# Fitting a nanobody to a bacterial cupin

The surface this nanobody covers is a patch of beta strands and adjoining loops on its target, a bacterial cupin type-2 domain-containing protein. All structures and outcomes here are computed: a predicted interface score, not an experiment, decides each comparison.

Target sequence: MDVTNYFPGDEMNLIDLGDGIKRKVTAYSDNLMCVEVHFEEGAVGALHSHPHEQITYILSGRFEFNIGGTKKILSAGDSTYKQPNIEHGAVCLEPGVLLDIFTPSRADFL

Starting nanobody: QVQLQESGGGLVQAGGSLRLSCAASGSSISKDYVGWYRQAPGKQREFVAISWDDSTYYAGSVKGRFTISRDNAKNTVYLQMNSLEPEDTAVYYCNVARSDGDYWGQGTQVTVSA

Here is the predicted structure of the unmutated complex.
Amino acid sequence: MDVTNYFPGDEMNLIDLGDGIKRKVTAYSDNLMCVEVHFEEGAVGALHSHPHEQITYILSGRFEFNIGGTKKILSAGDSTYKQPNIEHGAVCLEPGVLLDIFTPSRADFL
Amino acid sequence: QVQLQESGGGLVQAGGSLRLSCAASGSSISKDYVGWYRQAPGKQREFVAISWDDSTYYAGSVKGRFTISRDNAKNTVYLQMNSLEPEDTAVYYCNVARSDGDYWGQGTQVTVSA
């Protein structure tokens, strides 16, 4: 299969998910995906779980994360790790952008 | 599933107070993120306040004037609004965010006259 190495940001779609959240897949393969998630103040990434491992890097803003029942307020430059199937969620305290990195890829985002 | 019904809106003079209620049915909301939002005519819906566990957070424009609270025994969330200003005029909605989707009430109108 051909491999795509370059994903110019202006060619990737920012999709409005509603309720103060927008999402843009920035790059991916079958096994790895990077996603920008844009949050307005008060917007909630609801508590959920999935089999994908996930790292979140905070590009901007301020968020309270709940990972496995443990809560922490984080801001730009901070990161989280989520094990497979761990319940997690977040609330946006100051508007900002998260980079979510998944392995394997979230096929449901494509 | 959960159904949400707001109440407590009305007409009030500037400087007055109102208490909004968001009654939930169908399932308990005691472990949910529960928020209040508002929408004025011709504007986008904006965040007002959110409660989760024993934590709360408020938009800057309402901090110090509005208080969100919960009564889990009644499966109800409240928004106490004090020192109301004409700019607070809007339809107020409560919201529960869950993994299977967001749930919204029908809204309650708050009108603050000068």
């Amino acid at each position: 299969m051909d491999v795509t190495n370059y994903f110019p940001g202006d060619e990737m779609n920012l999709i409005d998910l509603g309720d103060g959240i927008k999402r843009k897949v920035t790059a991916y393969s079958d096994n790895l995906m990077c996603v920008e998630v844009h949050f307005e103040e008060g917007a909630v990434g609801a508590l959920h779980s999935h089999p994908h491992e996930q790292i979140t890097y905070i590009l901007s803003g301020r968020f309270e994360f709940n990972i496995g029942g443990t809560k922490k307020i984080l801001s730009a430059g901070d990161s989280t790790y989520k094990q497979p199937n761990i319940e997690h969620g977040a609330v946006c305290l100051e508007p900002g952008v998260l980079l979510d990195i998944f392995t394997p890829s979230r096929a449901d985002f494509l | 599933q959960v159904q949400l019904q707001e109440s407590g809106g009305g007409l009030v003079q500037a400087g007055g107070s109102l208490r909004l209620s968001c009654a939930a049915s169908g399932s308990s909301i005691s472990k949910d993120y529960v928020g209040w939002y508002r929408q004025a005519p011709g504007k986008q819906r904006e965040f007002v306040a959110i409660s989760w566990d024993d934590s709360t957070y408020y938009a800057g424009s309402v901090k110090g004037r509005f208080t969100i609270s919960r009564d889990n025994a009644k499966n109800t969330v409240y928004l106490q609004m004090n020192s109301l200003e004409p700019e607070d005029t809007a339809v107020y909605y409560c919201n529960v965010a869950r993994s299977d989707g967001d749930y919204w009430g029908q809204g309650t109108q708050v009108t603050v006259s000068a």

Each mutant is compared with the parent sequence, meaning the best design so far. Residues are numbered sequentially along each chain, not by an antibody scheme.

## 1. What does tryptophan in place of the binder's Ser99 do?

This CDR3 mutant is inferior by the score and is dropped. Neither it nor the starting nanobody can be placed reliably on the target, so contacts cannot explain why.

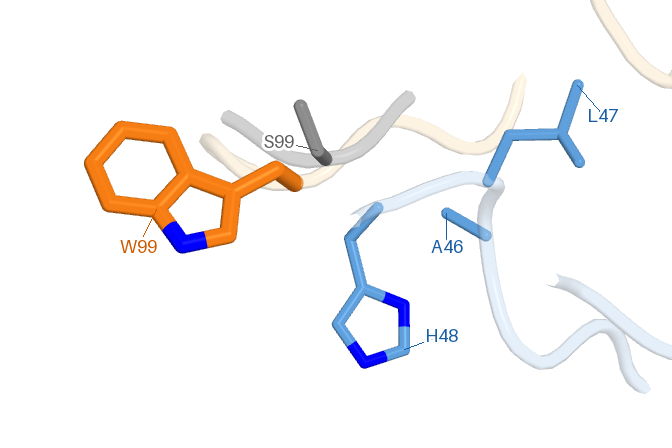
Tryptophan (orange) in place of Ser99 (gray), with target residues Ala46, Leu47 and His48 (blue). Only one of the repeated predictions is pictured each time, with dashes for its possible hydrogen bonds; a bond that most other predictions lack is treated as absent in the text.

## 2. How does asparagine fare in place of the binder's Asp53?

The change is expected to hurt, so Asp53 stays. Asparagine removes a CDR2 charge while keeping a similar shape, but the binding arrangement is too uncertain, before and after, to interpret.

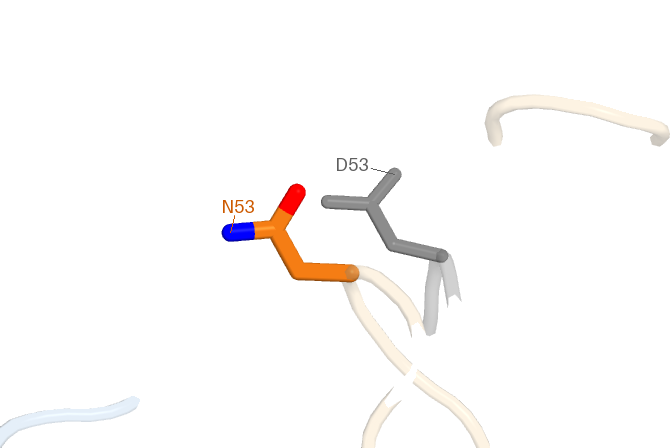
Asparagine in place of Asp53, with the old binder laid onto the new pose and no target residue close enough to draw.

## 3. What about glutamine in place of the binder's Asp53?

Glutamine is also inferior by the score and is set aside. The longer amide leaves the nanobody's placement unresolved, with no dependable contacts to compare.

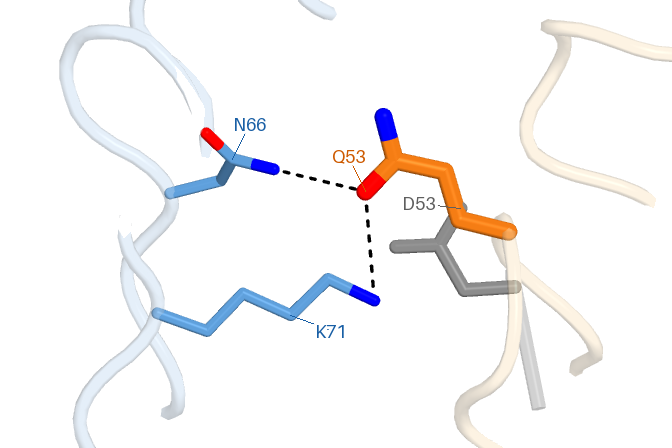
Glutamine in place of Asp53, with target residues Asn66 and Lys71.

## 4. What happens with arginine in place of the binder's Asp102?

This mutant is far superior by the score and becomes the parent sequence. The nanobody now has a well-defined predicted position, with Arg102 of CDR3 resting against the target's Asp19 and hydrogen-bonding to the backbone of target Val44. The old aspartate may have been repelled by Asp19, so removing its negative charge could matter as much as adding arginine.

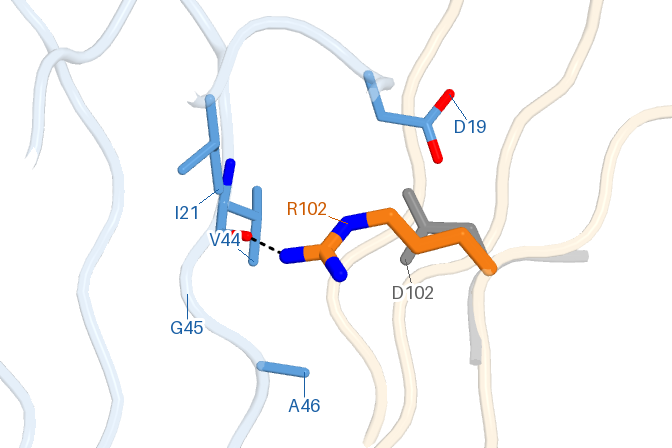
Arginine in place of Asp102, with target residues Asp19, Ile21 and Val44.

## 5. What does glutamate in place of the binder's Asp54 do?

The score is essentially unchanged, and Asp54 stays. This CDR2 aspartate only grazes the target's Lys71, whereas the longer glutamate forms a salt bridge with it. The attraction may be offset by the cost of shedding water and ordering flexible side chains.

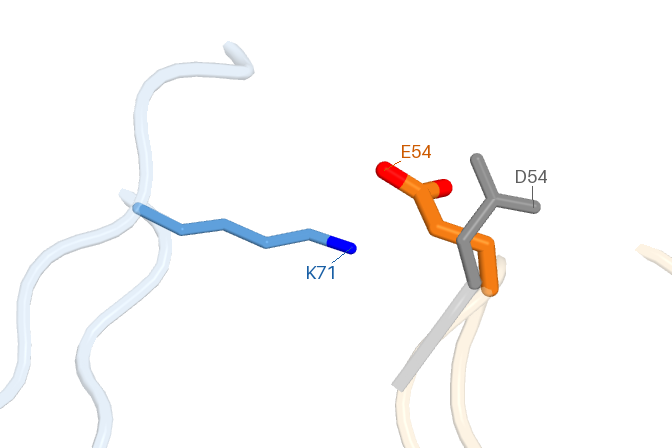
Glutamate in place of Asp54, with target residue Lys71.

## 6. How does isoleucine fare in place of the binder's Tyr57?

It is expected to hurt and is not kept. Tyr57, in CDR2, lies against the target's Glu41 and Leu93, hydrogen-bonding to Glu41 and the Leu93 backbone. Isoleucine keeps only the packing against Leu93, while the binder's Ile50 trades contact with target Val91 for Gly42. A purely hydrocarbon side chain seems a poor match for this partly polar spot.

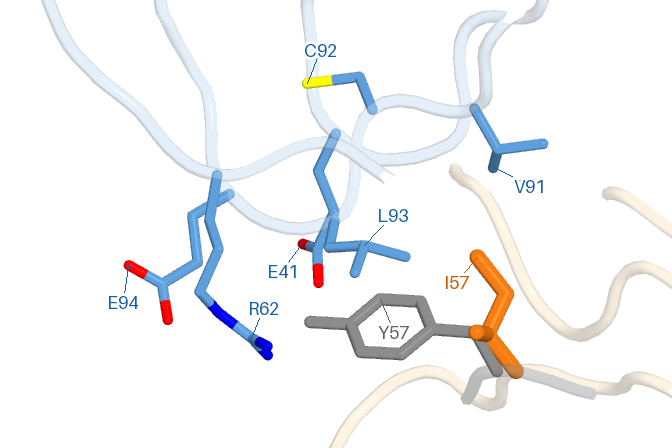
Isoleucine in place of Tyr57, with target residues Glu41, Val91 and Leu93.

## 7. What happens with asparagine in place of the binder's Ser55?

The mutant is far inferior by the score and is discarded. Ser55, in CDR2, hydrogen-bonds to the target's Lys71; with asparagine, the whole complex becomes uncertain. Asparagine can also form hydrogen bonds, so serine's small size or geometry probably matters.

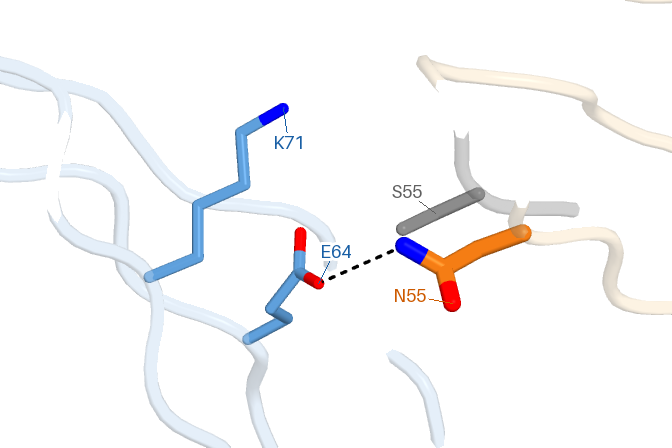
Asparagine in place of Ser55, with target residues Glu64 and Lys71.

## 8. What does leucine in place of the binder's Ala97 do?

Leucine is expected to hurt greatly, so alanine stays. Ala97, in CDR3, sits against the target's Val44, and the mutant no longer docks convincingly. Leucine's branched shape may fit poorly there, though no reliable structure confirms this.

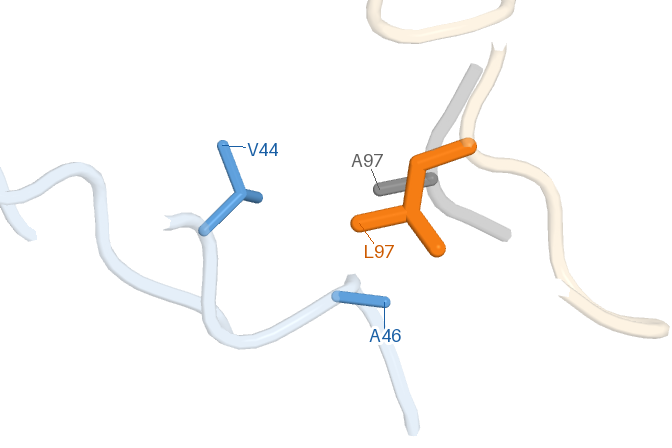
Leucine in place of Ala97, with target residues Val44 and Ala46.

## 9. How does isoleucine fare in place of the binder's Tyr33?

It scores about level with the parent sequence, which is retained. Tyr33, in CDR1, covers the target's Val44, Ala46, Leu47, Ala90 and Val91 and hydrogen-bonds to the Ala90 backbone. Isoleucine touches only Val44 and Val91.

Elsewhere, binder Ile50 meets target Gly42, binder Trp52 leaves target Glu64 for Leu47 and Asn66, and binder Tyr57 loses its hydrogen bond to target Glu41. The new packing may compensate for the losses.

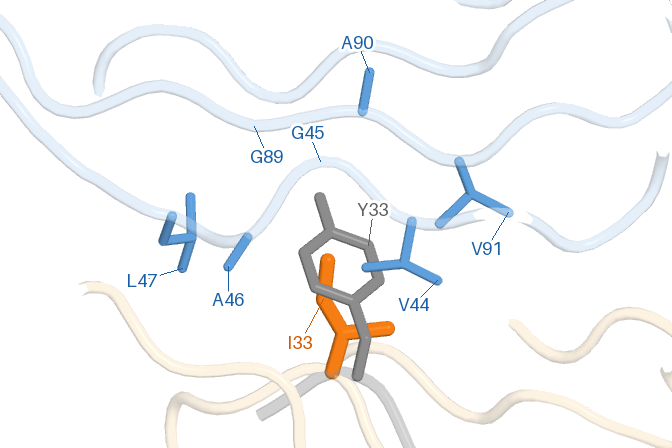
Isoleucine in place of Tyr33, with target residues Val44, Leu47, Ala90 and Val91.

## 10. What about lysine in place of the binder's Ser55?

By the score, lysine is far inferior, and it is rejected. The parent sequence holds the target's Lys71 with a serine hydrogen bond, but the mutant has no trustworthy placement. Repulsion from Lys71 could contribute, although neutral asparagine's similar result points to size as a shared problem.

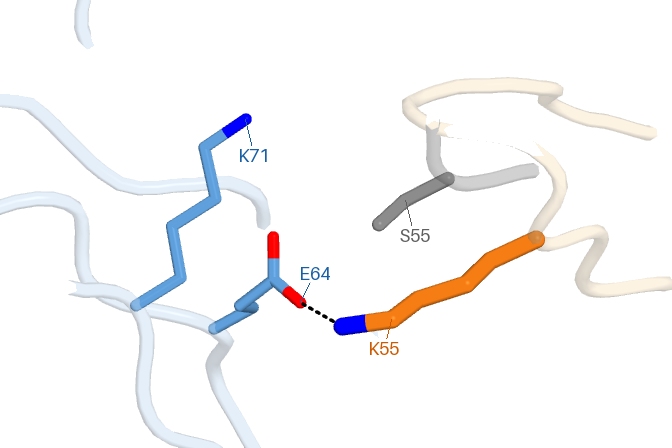
Lysine in place of Ser55, with target residues Glu64 and Lys71.

## 11. What happens with isoleucine in place of the binder's Ala97?

This change is expected to hurt and is left behind. Isoleucine still touches the target's Val44, but the binder's Ser99 loses contact with target His48. Branching near the backbone may nudge CDR3 out of position.

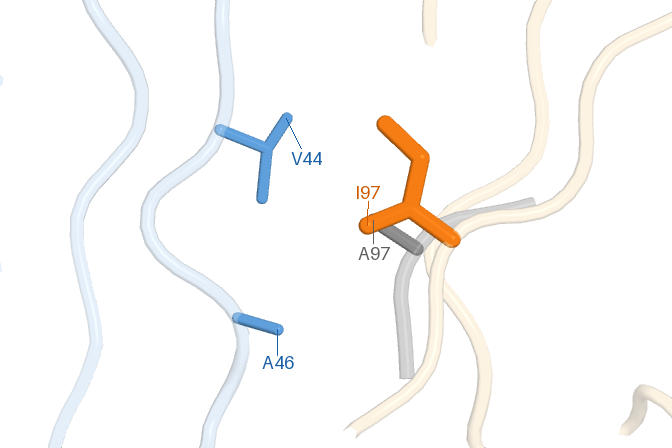
Isoleucine in place of Ala97, with target residues Val44 and Ala46.

## 12. What does histidine in place of the binder's Tyr57 do?

Histidine is expected to help and joins the parent sequence. Like tyrosine, it lies against the target's Glu41 and Leu93 and hydrogen-bonds to Glu41 and the Leu93 backbone. Binder Trp52 gains contact with Leu93, while binder Ser99 leaves target His48 and binder Arg102 loses its bond to the target's Val44 backbone.

A smaller ring that, unlike isoleucine, still hydrogen-bonds may let CDR2 settle better, but these mixed shifts do not fully explain the gain.

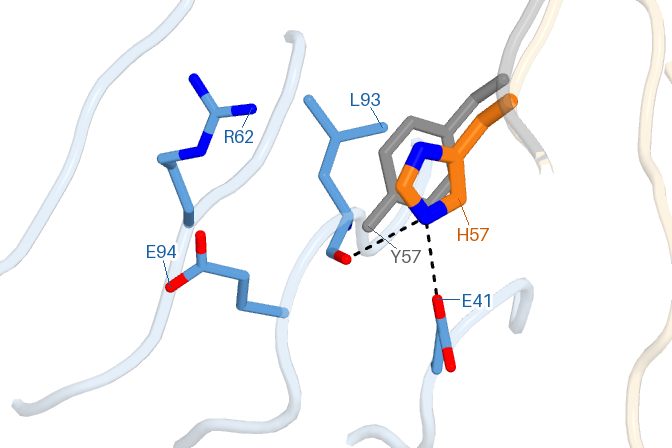
Histidine in place of Tyr57, with target residues Glu41 and Leu93.

## 13. How does arginine fare in place of the binder's Lys31?

The mutant is superior by the score and is carried forward. Lys31, in CDR1, only brushes the target's Leu47, whereas arginine forms a salt bridge with target Glu87. The charge is the same, so arginine's reach and broad guanidinium group are the likely advantage. Binder Tyr33 also gains packing against target Ala90, and binder Ser99 and Arg102 recover the contacts they just lost.

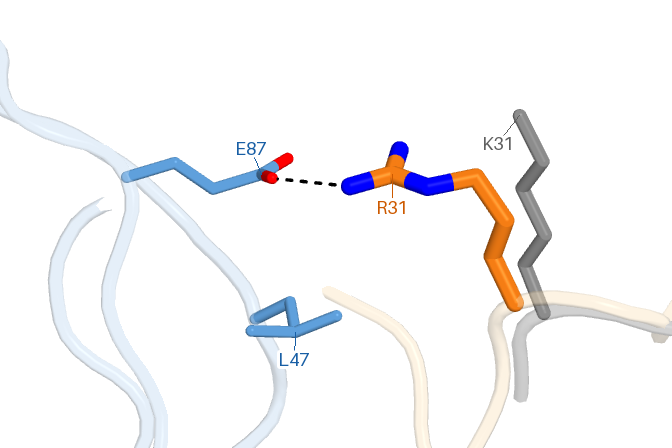
Arginine in place of Lys31, with target residues Leu47 and Glu87.

## 14. What happens with glutamate in place of the binder's Trp52?

This change is expected to help, giving a new parent sequence. Trp52, in CDR2, rests on the target's Glu64, Val91 and Leu93 and hydrogen-bonds to Glu64. Glutamate instead hydrogen-bonds to target Asn66 and engages target Lys71 through a salt bridge and a hydrogen bond from its own backbone.

Binder Ser55 adds a hydrogen bond to Glu64 and packing against Lys71, and binder Tyr33 reaches target Gly89. These gains apparently outweigh the costs: Glu52 sits near the like-charged Glu64, and binder His57 loses its contacts with target Glu41 and its bond to the Leu93 backbone.

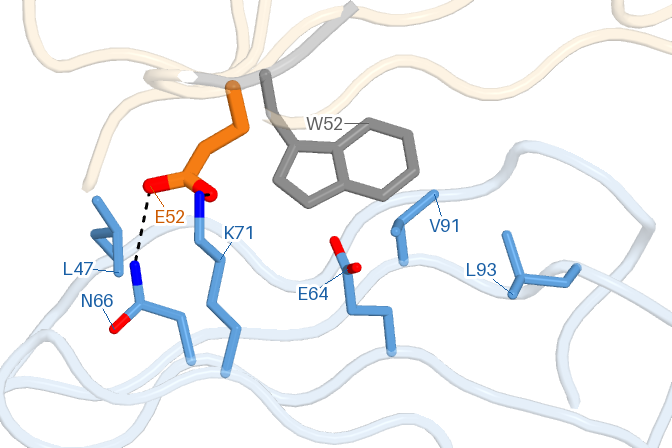
Glutamate in place of Trp52, with target residues Glu64, Asn66, Lys71, Val91 and Leu93.

## 15. What does glutamine in place of the binder's Arg102 do?

It makes little difference to the score, and arginine stays. Glutamine preserves the contact with the target's Asp19 and the hydrogen bond to its Val44 backbone, although the binder's Arg45 loses a salt bridge to Asp19. Position 102 therefore seems not to require a positive charge.

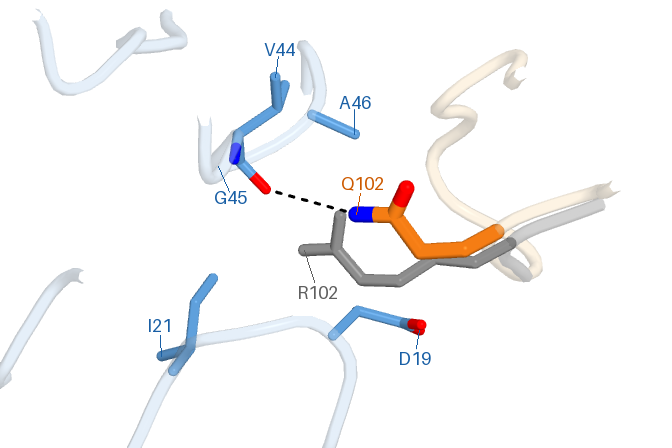
Glutamine in place of Arg102, with target residues Asp19, Ile21 and Val44.

## 16. How does tryptophan fare in place of the binder's Ala97?

The change is about neutral by the score and is not adopted. Tryptophan keeps alanine's contact with the target's Val44 and adds Asp19 and Ala43. Binder Arg102 exchanges its Val44 backbone bond for bonds to the backbones of target Leu17 and Gly18 and a salt bridge with Asp19, while binder Ser55 loses packing against target Lys71.

Bulk alone thus cannot explain the leucine and isoleucine results. A flat ring may be easier to accommodate than a branched chain.

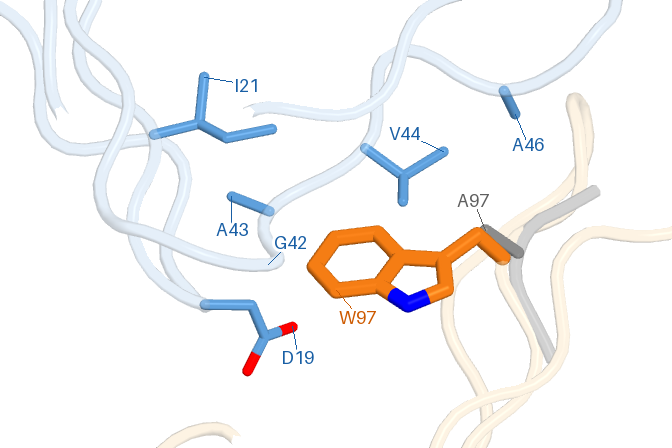
Tryptophan in place of Ala97, with target residues Asp19, Ala43 and Val44.

## The resulting design

The best design carries arginine in place of Lys31, glutamate in place of Trp52, histidine in place of Tyr57 and arginine in place of Asp102. It is far superior to the start by the score, and its interface is predicted with confidence.

Final nanobody: QVQLQESGGGLVQAGGSLRLSCAASGSSISRDYVGWYRQAPGKQREFVAISEDDSTHYAGSVKGRFTISRDNAKNTVYLQMNSLEPEDTAVYYCNVARSDGRYWGQGTQVTVSA

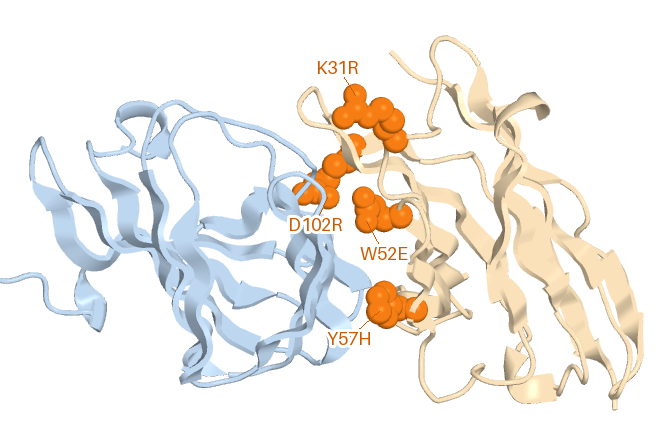
The final complex, with the target pale blue, the binder pale orange and the side chains that differ from the start as orange spheres.

## What this target wants from a binder

Around the target's Asp19, the predictions favor a long hydrogen-bond donor at binder position 102, either arginine or glutamine, over aspartate. The nanobody's framework contributes too: Arg45 and Trp104 engage Asp19, while Tyr37 and Phe47 cover target Gly42.

Around the target's Lys71, they favor an acidic, polar CDR2. Binder Glu52, Asp53 and Asp54 form salt bridges with that lysine in the final model, and small Ser55 hydrogen-bonds to it and to target Glu64. Binder position 57 prefers a compact polar ring, with histidine ending up against target Glu64 and Leu93. At binder position 31, arginine is favored for reaching target Glu87.

The hydrophobic patch around the target's Val44 and Val91 is predicted to accept tyrosine or isoleucine at binder position 33, and alanine or tryptophan at 97.

The predictions argue most strongly against asparagine or lysine at binder position 55 and leucine at 97. They also disfavor isoleucine at 57 or 97 and, judged only in the poorly placed starting design, amides at 53 and tryptophan at 99. Additional contacts alone, as with glutamate at 54 or tryptophan at 97, do not ensure better predicted binding.